The target is DNA polymerase III subunit delta from Nautiliaceae, possibly a single domain of it.

Target sequence: MSKIIVTNDFEKLIEETKADEKIVVDEFKVEHVGMLKDVSYLTSKNKKTILIAAKKYNLISQNALLKILEEPPANTDFILVTTSKYALIDTIKSRLSIEYKKYENKQELDINLDKINNELILDLLKKDLDKEEIKLIIYNLINKKNLKNEELKVLSNAVKMLELNIEKKAVLAYIMLYFKGKE

Starting minibinder sequence: NKRREKLFEEIERLLEDLKERVTDKKHIQKLEFGISYLRLLRAFVERHEKDKKFVRFHLRAFERYLEFLIKNIKSFKEELKDVLGKFRKIIEEF

A model of the two together, with the target as the first chain:
Amino acid sequence: MSKIIVTNDFEKLIEETKADEKIVVDEFKVEHVGMLKDVSYLTSKNKKTILIAAKKYNLISQNALLKILEEPPANTDFILVTTSKYALIDTIKSRLSIEYKKYENKQELDINLDKINNELILDLLKKDLDKEEIKLIIYNLINKKNLKNEELKVLSNAVKMLELNIEKKAVLAYIMLYFKGKE
Amino acid sequence: NKRREKLFEEIERLLEDLKERVTDKKHIQKLEFGISYLRLLRAFVERHEKDKKFVRFHLRAFERYLEFLIKNIKSFKEELKDVLGKFRKIIEEF
């Protein structure tokens, strides 16, 4: 089944993923769609997996890729790898399941509640974190600290708000304001 | 600042009134979050009003949340636009 994988470690995910063909480029362009078509038609009877890994996908190539995804070659699955789900247009994202693969050695969002300052708050809000990354921050806060019941309710409600698709930057800003104000 | 305090109070009242009129559970939750966020923001602004750059940053974050509410609670779009207009007057002070 074709899917999208969003990862924080591009190189490691590519290495670990088994695929019959791998197209790895910095930016996925129309010429790479041609390569994809050629590779897709070379094999015949057995199930085949083609990995496409790029940090950027230009709009023209994404529209061409969408056509292949709508009518894929027989016995062919595609794995699209990127570092941000915003690299792909909504029409592709609506057709494929999205998986998140986070490798621990790549980046740790280490938030010390006793040392929250304006610079940390601004930095986290600028990173354009997705819903799952923000939930990870929240779970790490819960696990690292001996929190009062009120604080746990705030964090629990924040997770619930993310699951209800509340604006994610607002949820993150709210949490940061709450804990900064507790000096 | 009495004008700013009255604006915060009026915005909170309007959001509370809207919450009592809305029946969709998801919309109620969005309004409850907005009210809680506004209360924290008000306290933050009162304590840090001299740090205009940082205050403005957080005021603009809530402005985006109000715009999100307008897009998602269309039955009260005009009331929420009025709330947004009042909130923008607070932003103007910073």
């Amino acid at each position: 089944m074709s899917k999208i994988i969003v990862t924080n470690d591009f190189e490691k995910l590519i290495e670990e993923t088994k695929a019959d063909e791998k197209i790895v480029v910095d930016e996925f362009k129309v010429e790479h769609v041609g390569m994809l078509k050629d590779v897709s038609y070379l094999t015949s009877k057995n199930k085949k997996t083609i990995l496409i890994a790029a940090k950027k996908y230009n709009l023209i190539s994404q529209n061409a890729l969408l056509k292949i995804l709508e009518e894929p070659p027989a016995n062919t699955d595609f794995i699209l790898v990127t570092t941000s789900k915003y690299a792909l247009i909504d029409t592709i994202k609506s057709r494929l399941s999205i998986e998140y693969k986070k490798y621990e050695n790549k980046q740790e969002l280490d938030i010390n509640l006793d040392k929250i300052n304006n610079e940390l708050i601004l930095d986290l809000l600028k990173k354009d974190l997705d819903k799952e990354e923000i939930k990870l921050i929240i779970y790490n806060l819960i696990n690292k600290k001996n929190l009062k019941n009120e604080e746990l309710k705030v964090l629990s409600n924040a997770v619930k708000m993310l699951e209800l698709n509340i604006e994610k930057k607002a949820v993150l800003a709210y949490i940061m304001l709450y804990f900064k104000g507790k000096e | 600042n009495k004008r700013r305090e009255k604006l915060f109070e009026e915005i909170e009242r309007l959001l509370e009134d809207l919450k009592e009129r809305v029946t969709d559970k998801k919309h109620i939750q969005k309004l409850e979050f907005g009210i809680s966020y506004l209360r924290l923001l008000r306290a933050f602004v009162e304590r840090h009003e001299k740090d205009k750059k940082f205050v403005r940053f957080h005021l603009r974050a809530f402005e985006r949340y109000l715009e999100f509410l307008i897009k998602n609670i269309k039955s009260f779009k005009e009331e929420l636009k009025d709330v947004l207009g009042k909130f923008r007057k607070i932003i103007e002070e910073f």

All structures and binding effects described here are computed predictions, and none has been measured in the laboratory.

## Step 1: Y37W+L40H+F57Y

In the binder's second helix, Y37 rests against target A170 and Y174, and L40 against target Y174 and Y178. F57, in the third helix, meets target L122 and L125.

Once these substitutions are in the sequence, predicted affinity is lower, so the starting design remains the running best. The variant cannot be placed reliably on the target, which leaves its contacts unknown. Extra bulk at 37 or added polarity at 40 or 57 could suit these largely hydrophobic surfaces poorly, but the effects cannot be separated.

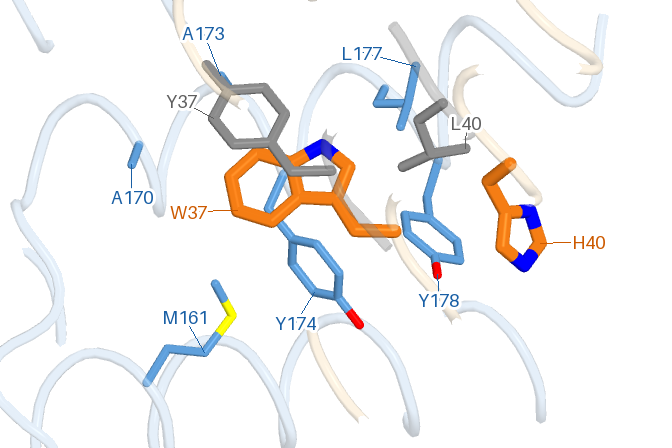
Binder Y37W and L40H near target A170, Y174, L177 and Y178, with old side chains in gray, new ones in orange and target residues in blue. Each close-up shows one of several predicted models, with close polar atoms joined by dashes; the description keeps to bonds found in a majority of the models.

## Step 2: E10D+K53E+H58F

Binder E10, in the first helix, and K53, in the third, make no lasting contact with the target. H58, also in the third, lies against target L177.

With this set adopted, the target is predicted to be held more tightly, and all three substitutions carry forward. D10 and E53 stay off the interface, while F58 reaches target I121, L125, A173, M176 and L177. Binder Y37 gains target A173, and binder F57 loses target L125. A nonpolar ring plausibly fills this hydrophobic patch better than histidine, although H58F is not tested alone.

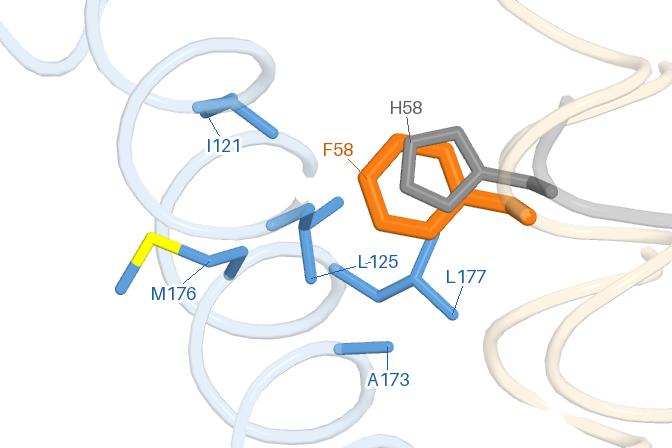
Binder H58F among target I121, L125, A173, M176 and L177.

## Step 3: Y37F+F57V

Binder Y37 now touches target A170, A173, Y174 and L177, and binder F57 touches target L122 and K126.

The pair outperforms the running best in predicted binding and takes its place. F37 keeps target A170, Y174 and L177, and V57 sits against target L122 and L125. The smaller valine may fit more easily beside binder F58, and the mostly nonpolar surroundings of position 37 seem to have no need for a hydroxyl. Either substitution could account for the gain.

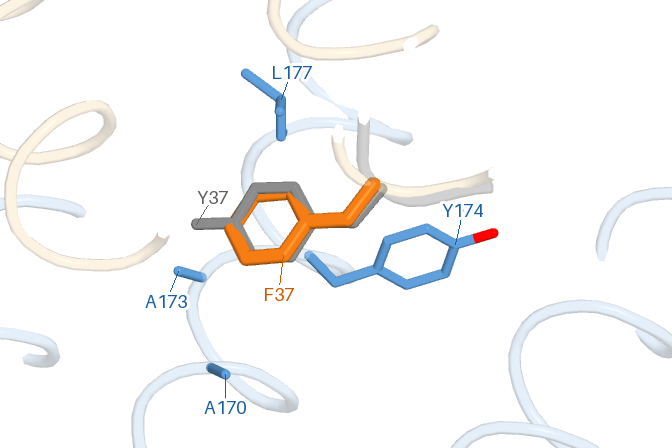
Binder Y37F beside target A170, A173, Y174 and L177.

## Step 4: F37M

The ring of binder F37 covers target A170, Y174 and L177.

Compared with the running best, F37M is predicted to roughly preserve affinity, and it is not kept. Methionine covers the same residues, which suggests that hydrophobic bulk matters more here than aromaticity. Elsewhere, binder F44 gains target K180, and binder S36 loses its hydrogen bond to target Y174.

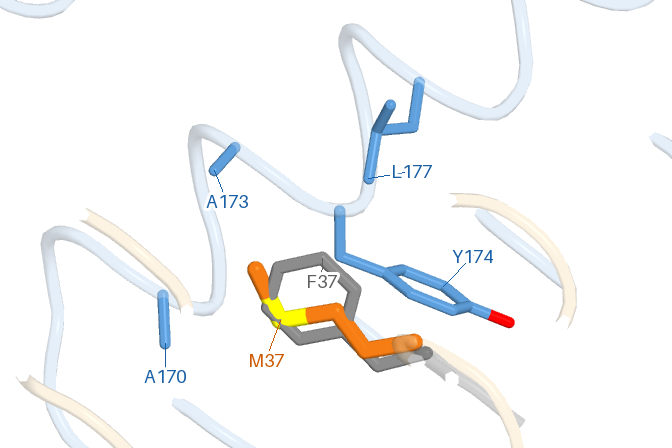
Binder F37M with target A170, A173, Y174 and L177.

## Step 5: Q29K+R47K+F58P

In the binder's second helix, Q29 grazes target M161 and L164, and R47 hydrogen-bonds to the backbone of target G181. Binder F58 occupies the patch formed by target I121, L125, A173, M176 and L177.

This set comes out a loser for predicted binding and is dropped. Neither lysine engages the target consistently, and P58 only brushes target L125 and L177. Binder K30 and F33 both lose target I166, and F33 also loses target V171, while binder V57 gains target K126. Proline probably leaves the patch underfilled and disturbs the third helix, though the lost hydrogen bond may contribute too.

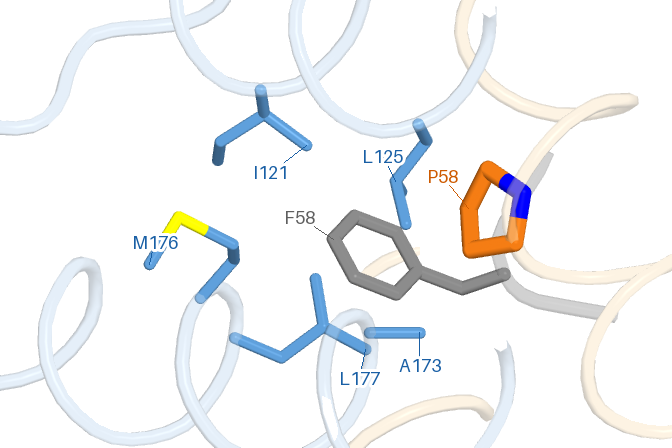
Binder F58P near target I121, L125, A173, M176 and L177.

## Step 6: L40I

Binder L40 nestles against target Y174, L177 and Y178.

Carrying L40I, the modelled complex appears far less stable than the running best, so leucine stays. I40 touches the same target residues, but binder F33 loses its contact with target I166, and binder S36 its packing against target Y174. Isoleucine branches closer to the backbone and may shift how the second helix sits. The contacts alone do not explain so large a drop.

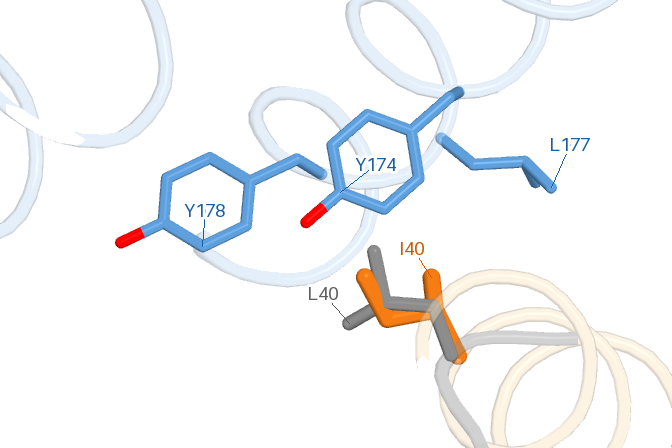
Binder L40I against target Y174, L177 and Y178.

## Step 7: A61R

Binder A61, in the third helix, makes only glancing contact with target A170 and A173.

Once A61R is in the sequence, predicted affinity is about the same, and the running best stands. Arginine hydrogen-bonds to the backbone of target L125 and lies along target L125, K169 and A173. However, binder V57 loses target L125, and the hydrogen bond from binder S36 to target Y174 disappears. The gains and losses may simply cancel.

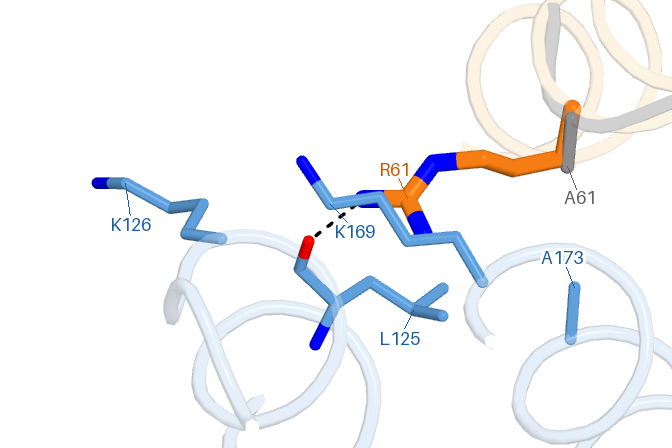
Binder A61R near target L125, K126, K169 and A173.

## Step 8: S36N+R64Y

Binder S36 sits against target Y174 and hydrogen-bonds to it. Binder R64, in the third helix, forms a salt bridge with target E167.

Should this pair be adopted, the target is expected to be held more weakly, so it is set aside. N36 still touches target Y174 but without the hydrogen bond, Y64 finds no lasting partner, and binder L40 loses target L177. The hydrogen bond also vanishes in steps 4 and 7 at no net cost, so the lost salt bridge or crowding by asparagine may matter more.

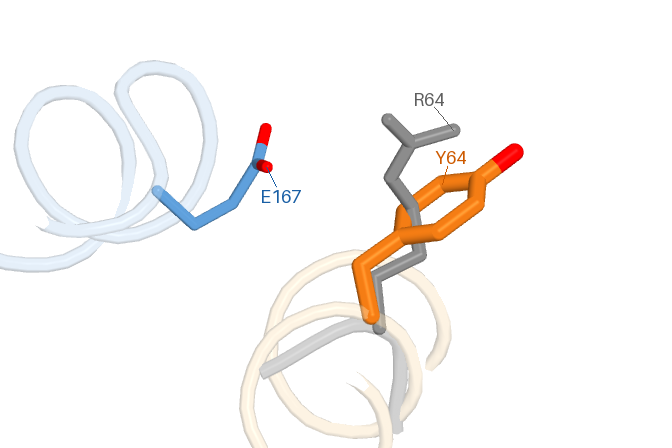
Binder R64Y near target E167.

## Step 9: F54M

Binder F54, early in the third helix, contacts target N118, I121, L122 and K180.

F54M outperforms the running best in predicted binding and is carried forward. M54 keeps target N118, I121 and L122 but gives up K180. Binder F44 gains target K180 and G181, and binder loop residue D51 gains a hydrogen bond to target N118. Meanwhile, binder V57 loses target L122 and L125, and binder F58 loses target L125. The slimmer, more flexible methionine may let this end of the binder settle into a better fit.

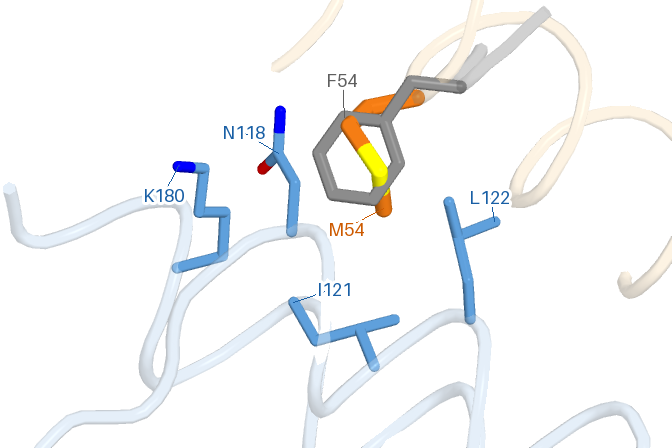
Binder F54M with target N118, I121, L122 and K180.

## Step 10: K30Y+L40Y+F44Q

Along the binder's second helix, K30 touches target I166, L40 touches target Y174, L177 and Y178, and F44 touches target L177, K180 and G181.

Compared with the running best, this set is predicted to reduce affinity sharply, and it is discarded. No dependable bound structure emerges. Tyrosine may be too large for position 40, and glutamine removes a hydrophobic ring from beside target L177, but no single substitution can be blamed.

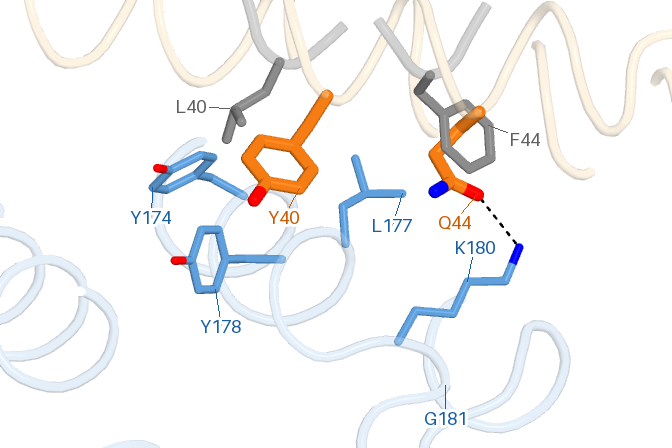
Binder L40Y and F44Q near target Y174, L177, Y178, K180 and G181.

## Step 11: K26R

Binder K26, near the start of the second helix, has no persistent contact with the target.

K26R counts as neutral for predicted binding and is not retained. Arginine does not engage the target either, and exchanging one positive side chain for another at the margin of the interface probably changes little.

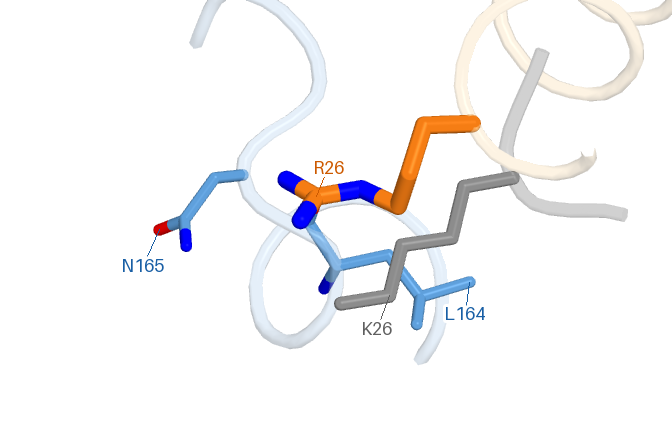
Binder K26R near target L164 and N165.

## Step 12: L40I+R64L

Binder L40 lies against target Y174, L177 and Y178. In the current running best, binder R64 no longer holds on to the target.

Carrying this pair, the modelled complex appears less stable than the running best, which stays in place. I40 keeps leucine's partners, and L64 remains unengaged. Binder F58 gains target A173, while binder F44 loses target G181. Given step 6, the shape of isoleucine is the likelier cause.

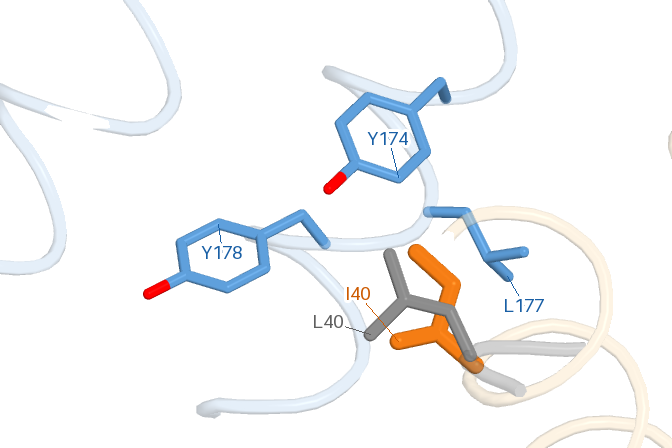
Binder L40I beside target Y174, L177 and Y178.

## Step 13: E16K+R64L

Neither binder E16, in the first helix, nor binder R64 is in regular contact with the target.

Once both substitutions are in the sequence, predicted affinity is essentially unchanged, and neither is kept. K16 stays off the interface, while L64 leans on target E167 and K169. Binder K26 gains target L164, and binder E53 and V57 gain target L122. In exchange, binder F33 and Y65 lose target A170, and binder F44 loses target G181. R64L seems tolerable, which further implicates L40I in step 12.

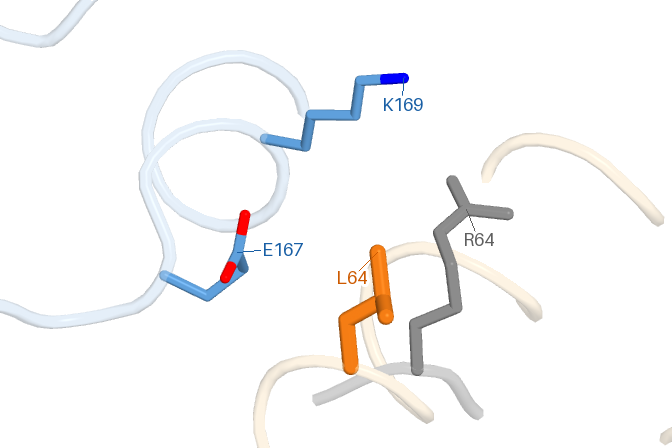
Binder R64L near target E167 and K169.

## Step 14: F33L+F58Y+Y65A

Binder F33, in the second helix, spans target M161, I166, A170, V171 and Y174. In the third helix, binder F58 meets target I121, M176 and L177, and binder Y65 meets target I166 and A170.

With this set adopted, the target is predicted to be held much more weakly, so it is rejected. L33 shifts to target N157, K160 and M161, Y58 trades target I121 for A173, and A65 only skims target A170. Binder K30 moves from target I166 to L164, one of several nearby rearrangements. Removing the rings at 33 and 65 probably uncovers the hydrophobic surface around target I166 and A170, although the new hydroxyl at 58 may also be costly.

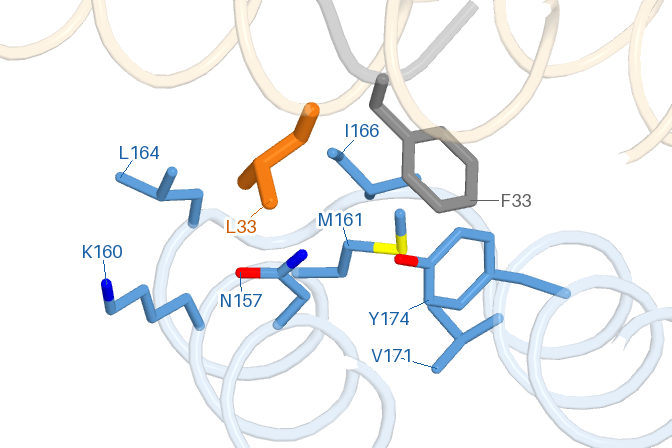
Binder F33L with target N157, K160, M161, L164, I166, V171 and Y174.

## Step 15: F37Y+Y65H

Binder F37 contacts target A170, Y174 and L177, and binder Y65 contacts target I166 and A170.

The pair roughly matches the running best in predicted binding and is not taken up. Y37 exchanges target A170 for A173, and H65 keeps only target I166. Among smaller shifts, binder F58 gains target A173, and binder F68 moves from target E167 to N165. Both positions appear to tolerate a more polar ring, unless opposing effects cancel.

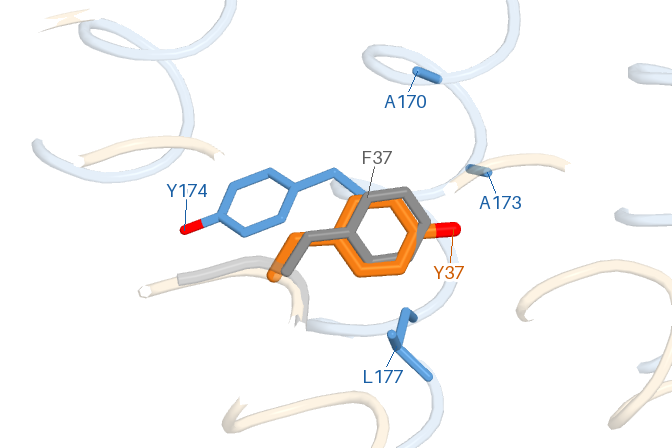
Binder F37Y near target A170, A173, Y174 and L177.

## Final design

The best design overall comes from step 9 and carries E10D+Y37F+K53E+F54M+F57V+H58F. It is predicted to bind far better than the starting design, with a confidently modelled interface.

Final sequence: NKRREKLFEDIERLLEDLKERVTDKKHIQKLEFGISFLRLLRAFVERHEKDKEMVRVFLRAFERYLEFLIKNIKSFKEELKDVLGKFRKIIEEF

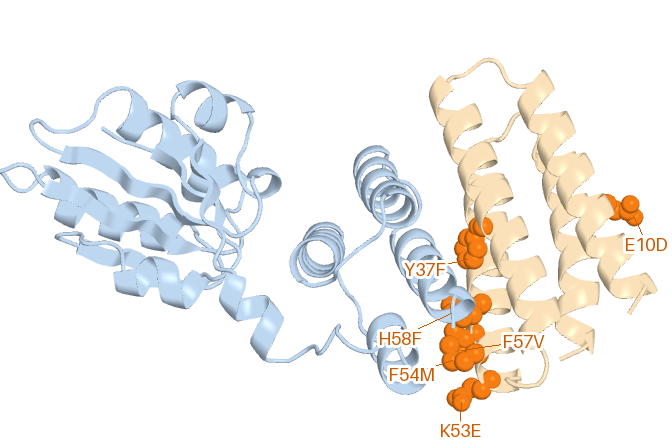
The whole final complex, with the target in pale blue, the binder in pale orange and the side chains that differ from the start as orange spheres.

## What the target wants from a binder

The predictions favor a mostly hydrophobic face built from the binder's second and third helices. On the second, binder F33 covers the surface around target M161, I166 and V171, while binder positions 37, 40, 41 and 44 surround target L177. Position 37 accepts phenylalanine or methionine, and apparently tyrosine. Position 40 favors leucine, since every variant that replaces it fares worse, even with isoleucine as the only substitution.

On the third helix, the predictions favor flexible methionine at binder position 54, beside target I121 and L122, and phenylalanine at 58, against target I121, M176 and L177. A small hydrophobic residue at 57 and a ring at 65 also appear suitable, though the evidence for 57, 58 and 65 comes from combined substitutions. Binder S36 and D51 add hydrogen bonds to target Y174 and N118.

The substitutions to avoid are replacements of binder L40 and, less certainly, proline at 58 or loss of the rings at 33, 44 and 65. Extra contacts from binder positions 61 and 64 bring no predicted gain.